Designing a minibinder against a PadR family regulator

This site asks a binder to cover exposed aromatic and aliphatic side chains while accommodating the arginines, lysine and polar groups around them. It belongs to a DNA-binding PadR family transcriptional regulator from Streptosporangiales.

Target sequence: MTDQMLSVLSVLLVCAGSEKGRYGQAIAAATALRTGTVYPILIRFERAGWVTSRWEERDDPSESRDSGALRKYYKLTPEGRERARDALTRREEELAKAVSSLRLVLPPGSVLGQ

Starting 73-residue minibinder: QSEAAAKRAIRKFLKKDEKYSGRPTATEEDVDAFAEIAMEMAERGQSREDTYFDLFGDDSDFSLEEYLKAIDQ

Structure prediction before any mutation:
Amino acid sequence: MTDQMLSVLSVLLVCAGSEKGRYGQAIAAATALRTGTVYPILIRFERAGWVTSRWEERDDPSESRDSGALRKYYKLTPEGRERARDALTRREEELAKAVSSLRLVLPPGSVLGQ
Amino acid sequence: QSEAAAKRAIRKFLKKDEKYSGRPTATEEDVDAFAEIAMEMAERGQSREDTYFDLFGDDSDFSLEEYLKAIDQ
Repeated sequence: MTDQMLSVLSVLLVCAGSEKGRYGQAIAAATALRTGTVYPILIRFERAGWVTSRWEERDDPSESRDSGALRKYYKLTPEGRERARDALTRREEELAKAVSSLRLVLPPGSVLGQ
Repeated sequence: QSEAAAKRAIRKFLKKDEKYSGRPTATEEDVDAFAEIAMEMAERGQSREDTYFDLFGDDSDFSLEEYLKAIDQ
């Protein structure tokens, strides 16, 4: 799993408690990725069954833009939530190993020695 | 035909983006799904310019002019 794919999963996992989900440009802004990078990732996740999508409904003006443009919102499926949590846990374990290795070589009295 | 135009533009974009981002080569299934999104935006009355900005953003190396040229071919 690439760092870009993990970033997209992380944003979607943070928003997992929202019934609304997130649209493509909002995900791009939150990940600091271009929408051209984000959409292919979302498509692959949807094809894998990790993400589902819905269009803005006409009867929900709070989700509509003033220009009349409608947005497609994405959210994690139950399987997608499990996959996102597993991926983040693995990354956190990798970082913990790297940090522990650094602490072994740090001078006495470092911040980590507290 | 409209679908063919959308796919033409999306293939051009993904080819350029692959070079700049280093991500895996897009499949035809990726192109089809991406085109479906563009077609649905148009079906819902979204302009070609708004569709471009929603799909590609203004920080893309794939300009609005390149997009419009590709869909008009």

All structures and binding effects here are computed, not measured. Every change is made to the binder, and each trial is compared with the best design so far.

1. As for D17S, A26V and R44S, the binder ends up with worse predicted binding. The changes remove charges from helices 1 and 2 and enlarge a loop residue. Neither version has a reliable placement on the target, so contacts cannot explain the loss.

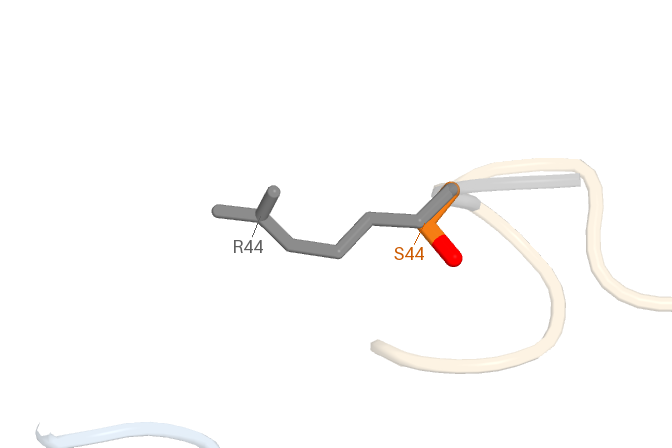
R44S, with the old binder overlaid on the new pose, old side chain gray and new orange; target residues, blue in close-ups, are too distant to appear. Only one of the repeated predictions is pictured each time, with dashes for its possible hydrogen bonds; the text follows the consensus of the predictions, so the two can differ.

2. If the binder takes on A26S, F34D and L55M, its engagement is predicted to be impaired. Again, neither version docks convincingly. Trading an aromatic ring on helix 2 for a carboxylate may cost nonpolar surface, but the loop and helix 3 changes could also matter.

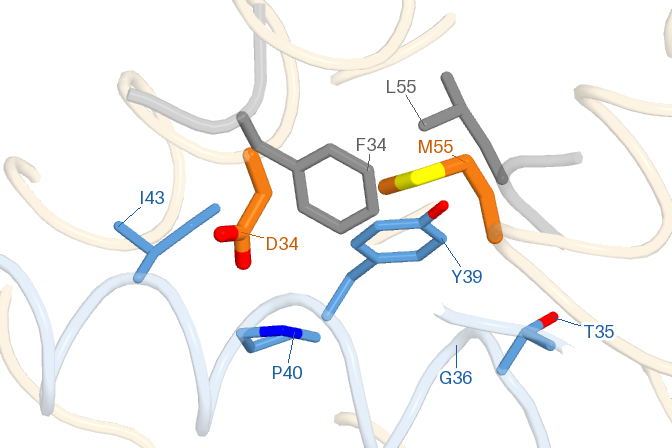
F34D and L55M, with target T35, G36, Y39, P40 and I43.

3. With M41A and D54I, the predicted ranking rises far above the starting design, and both changes carry forward. A defined interface appears. On helix 3, I54 nestles against target W55, A69 and L70, and its backbone hydrogen-bonds to target Y39. On helix 2, A41 grazes target W55. Isoleucine plausibly suits this greasy patch better than aspartate, while alanine may make room.

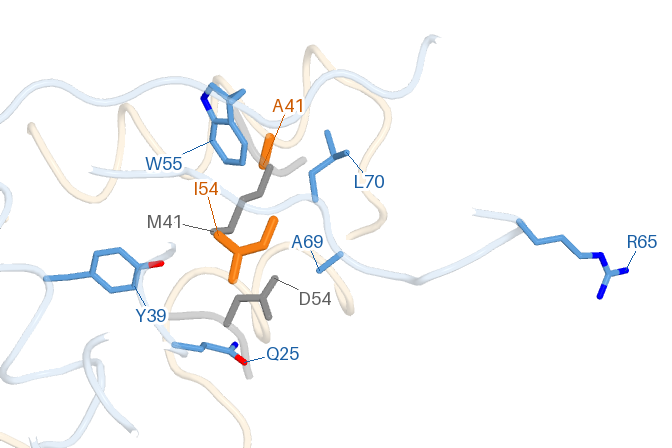
D54I and M41A, with target Y39, W55, A69 and L70.

4. As for F34K, E40A and A41M, all on helix 2, modelled binding ends up far worse. Binder F34 had covered target Y39, P40 and I43, while E40 had hydrogen-bonded to target W55 and paired with target K72. With both side chains replaced and the bulk at 41 restored, no dependable pose remains.

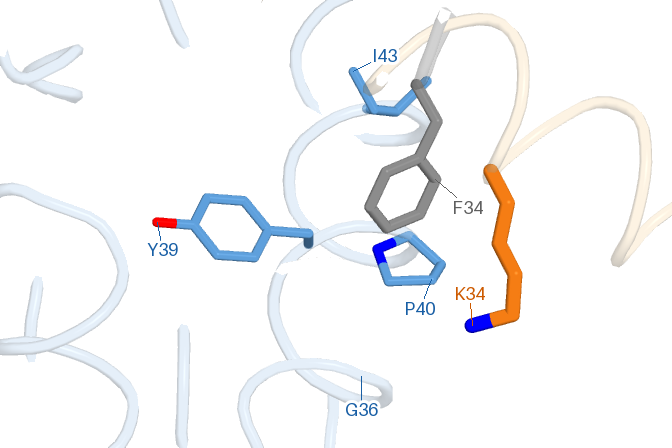
F34K, with target G36, Y39, P40 and I43.

5. If the binder takes on D30A, Q46F and L55V, expect impaired engagement. A30 gives up salt bridges to target R44 and R47. Loop residue F46 lies against target W55 and L70 but lacks glutamine's hydrogen bond to the L70 backbone, and V55 makes only glancing contact. The added packing may not repay the lost polar interactions.

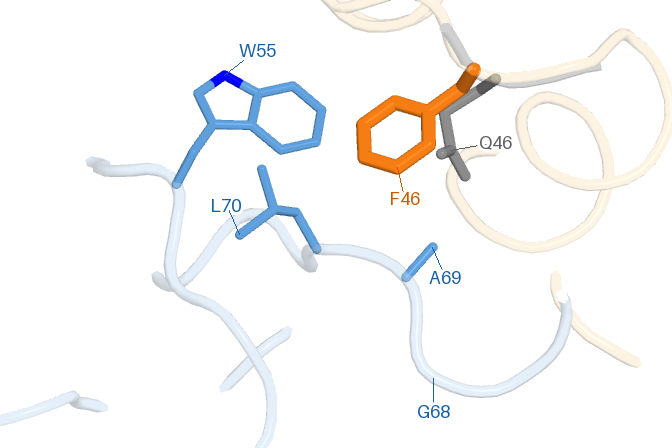
Q46F, with target W55, G68, A69 and L70.

6. With E29M, A33S and I54R, the binder is predicted to rank far below the best design so far. Its placement becomes uncertain, where previously E29 paired with target R47 and A33 touched target I43. Putting arginine into the nonpolar patch that held I54 is a plausible cause, though it is not tested alone.

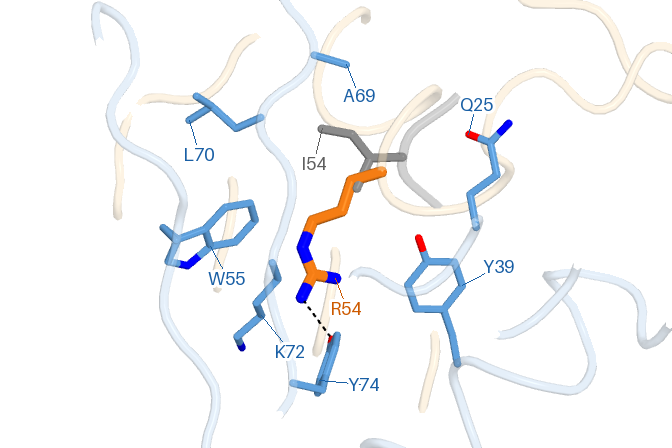
I54R, with target Y39, W55, A69, L70 and K72.

7. As for F53T and D61A, predicted binding stays about the same, and neither is kept. On helix 3, T53 retains the backbone hydrogen bond to target Q25 and contact with target A69, suggesting the ring is dispensable. Loop residue A61 loses a salt bridge to target R34 without evident net cost.

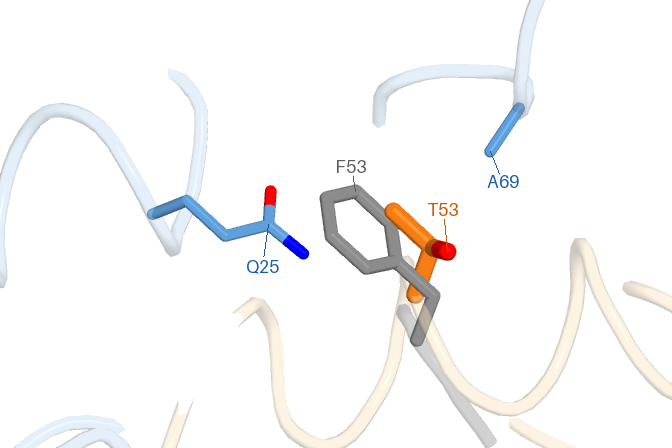
F53T, with target Q25 and A69.

8. If the binder takes on E29Q and E40K, its computed engagement is severely impaired. The glutamates had paired with target R47 and K72 respectively, and the variant finds no clear pose. A lysine at 40 would face target K72, so repulsion may contribute.

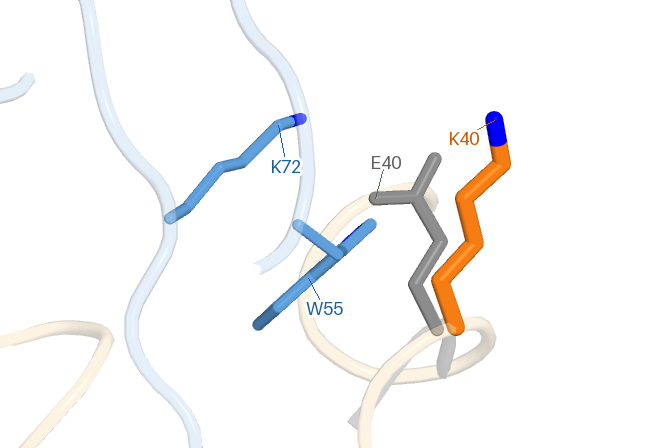
E40K, with target W55 and K72.

9. With A33P and F34Y, the predicted ranking falls far below the best design so far. Both original residues rested on target I43, and the docking is now unreliable. Proline may distort helix 2, and tyrosine may bring a hydroxyl into a largely nonpolar contact.

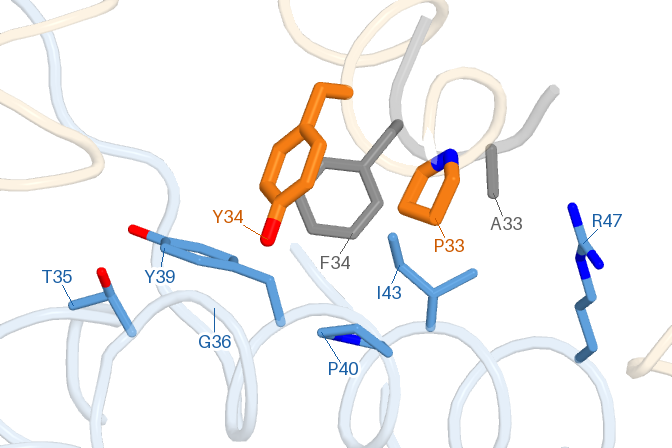
F34Y and A33P, with target Y39, P40, I43 and R47.

10. As for E29K and Q46E, the binder is expected to bind far worse, and it has no settled placement. Lysine reverses the charge that paired with target R47. Glutamate lacks the amide donor that probably let Q46 bond to the backbone of target L70. Either could be responsible.

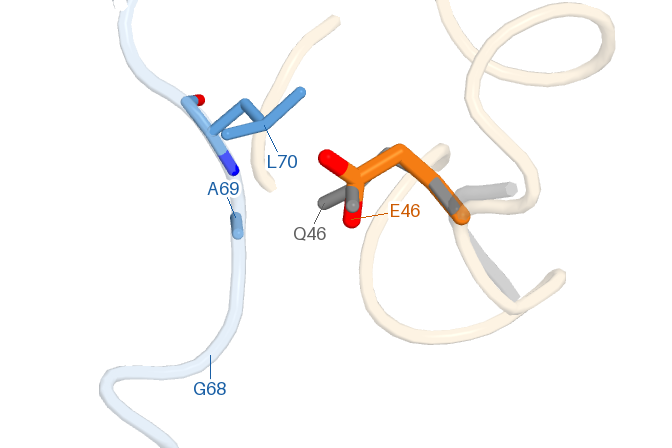
Q46E, with target G68, A69 and L70.

11. If the binder takes on S21T, D30N and D58F, its predicted engagement is enhanced, and all three are kept. N30 exchanges salt bridges for packing against target P40, while binder E29 and E36 now pair with target R44 and R47 respectively. T21 on helix 1 brushes target R34, and loop residue F58 brushes target Q25. Helix 2 may sit better, but no single change can take the credit.

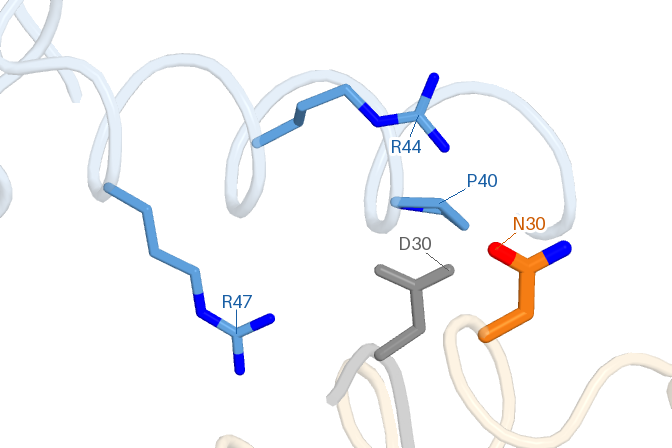
D30N, with target P40, R44 and R47.

12. With A41L and F58I, the binder is computed to rank far below the best design so far. I58 sits against target Q25 and L41 still meets target W55, but that tryptophan loses its hydrogen bond with binder E40 and its packing with I54. The larger leucine may crowd those partners away.

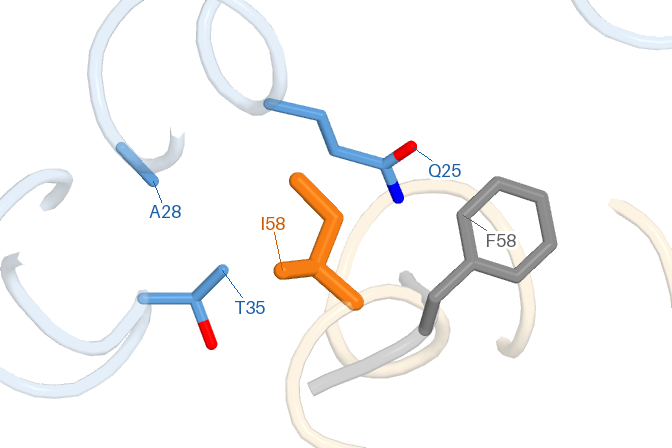
F58I, with target Q25, A28 and T35.

13. As for E29L, D50K and F53L, modelled binding ends up worse. L29 leans on target R47 instead of pairing with target R44, and binder E36 loses its salt bridge too. On helix 3, K50 keeps contact with target G68 and A69, while L53 leaves A69. Poorer charge matching may explain the decline.

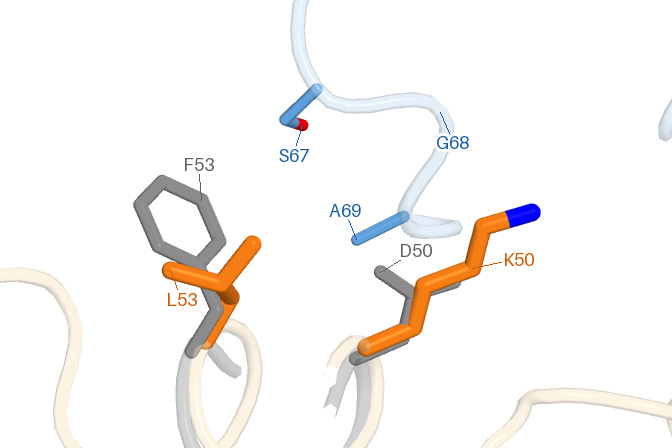
D50K and F53L, with target S67, G68 and A69.

14. If the binder takes on N30G and E40R, expect greatly impaired engagement. No trustworthy pose survives. Glycine removes the side chain that met target P40 and may loosen helix 2, while arginine puts a positive charge where E40 paired with target K72.

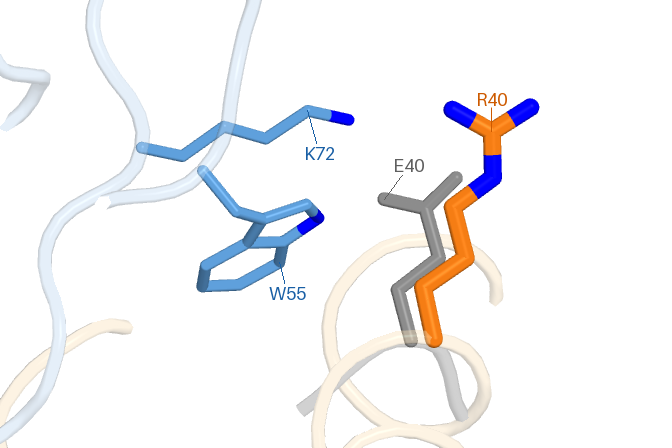
E40R, with target W55 and K72.

15. With L14E and A41L, the binder is predicted to rank far below the best design so far, and its position is unresolved. On helix 1, a charge replaces the leucine that skimmed target G36. Leucine at 41 may again be too large beside target W55.

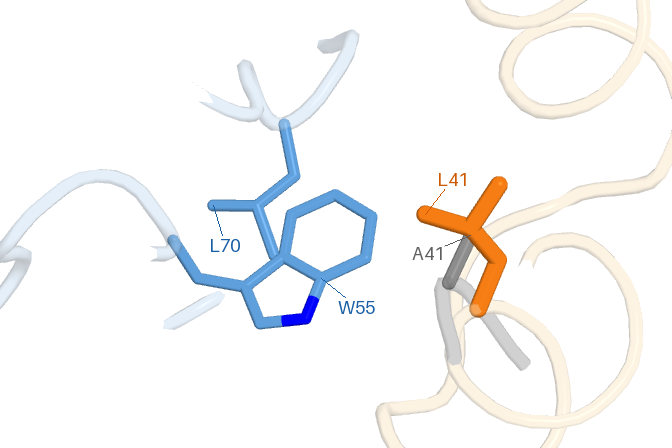
A41L, with target W55 and L70.

16. As for D17Q and F34M, predicted binding ends up better, and both carry forward. On helix 1, Q17 trades a salt bridge with target R34 for packing against it and a hydrogen bond to target T37. M34 keeps target G36 and Y39 but leaves T35 and P40. Binder L14 and A33 settle onto target G36 and P40 respectively, although A41 eases off target W55. Flexible methionine may let its neighbors fit more closely.

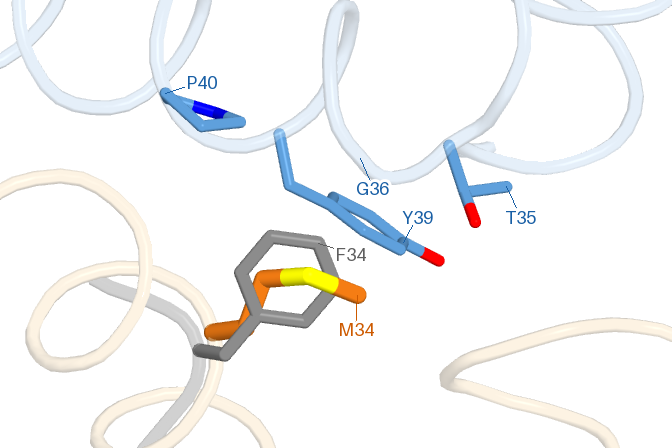
F34M, with target T35, G36, Y39 and P40.

17. If the binder takes on Y20E and F53D, its computed engagement is roughly preserved, and neither is adopted. E20 on helix 1 gains a salt bridge to target R34. D53 leaves target A69 but has backbone hydrogen bonds with target Q25 and R71, while binder R44 shifts from target L70 to target E57. Gains and losses may cancel.

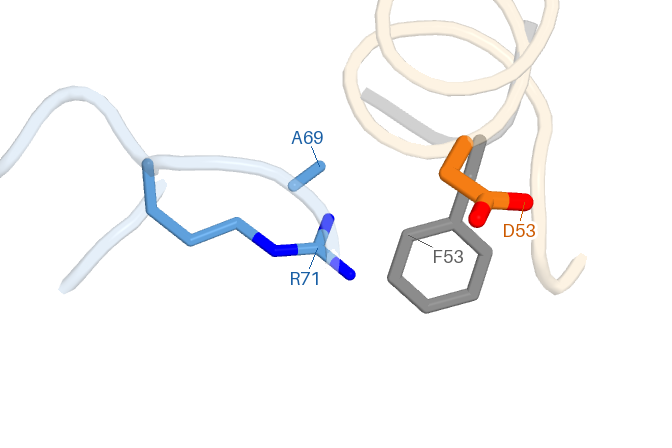
F53D, with target A69 and R71.

18. With D32E and F53D, the binder is predicted to rank alongside the best design so far, which stays unchanged. Position 32 on helix 2 has no lasting target contact with either residue. D53 loses packing against target A69 but keeps the backbone bond to target Q25, again suggesting that the side chain matters little.

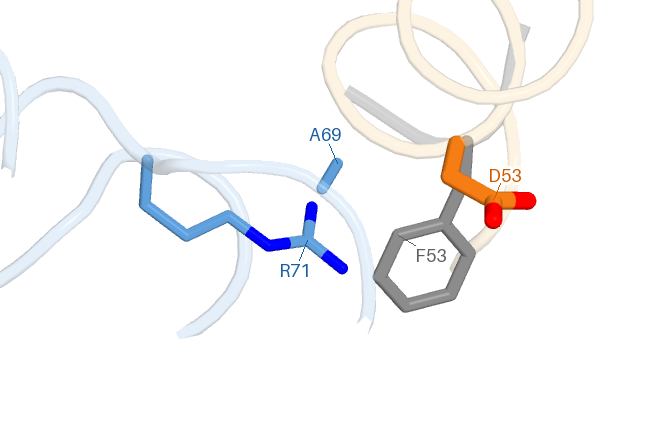
F53D, with target A69 and R71.

The best design overall comes from trial 16 and carries D17Q, S21T, D30N, F34M, M41A, D54I and D58F. It is predicted to bind far better than the start, with a confidently modelled interface.

Final sequence: QSEAAAKRAIRKFLKKQEKYTGRPTATEENVDAMAEIAMEAAERGQSREDTYFILFGFDSDFSLEEYLKAIDQ

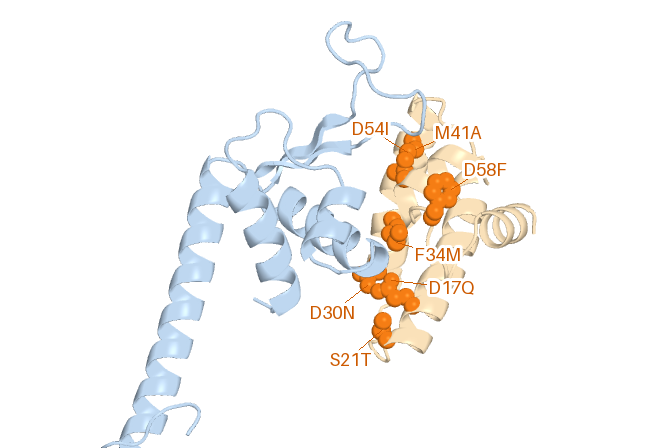
The final complex, target pale blue and binder pale orange, with side chains that differ from the start as orange spheres.

The predictions favor a nonpolar center built from helices 2 and 3. Binder I54 and I37 cover target W55 and its surroundings, A33 meets target P40 and I43, and a hydrophobic methionine or phenylalanine at 34 lies over target G36 and Y39. Position 41 appears to need a small side chain.

Around that center, they favor acids facing the target's basic residues: binder E40 with K72, E36 with R47, and D59 and D61 with R34. Neutral amides suit binder positions 17, 30 and 46, which meet target T37, P40 and L70 respectively. Position 53 appears tolerant, and an extra salt bridge does not guarantee a predicted gain.

The predictions argue against charge at binder positions 34 or 54, bulk at 41, proline in helix 2, and replacing E29, E40 or Q46. Since every trial combines changes, these preferences remain inferences.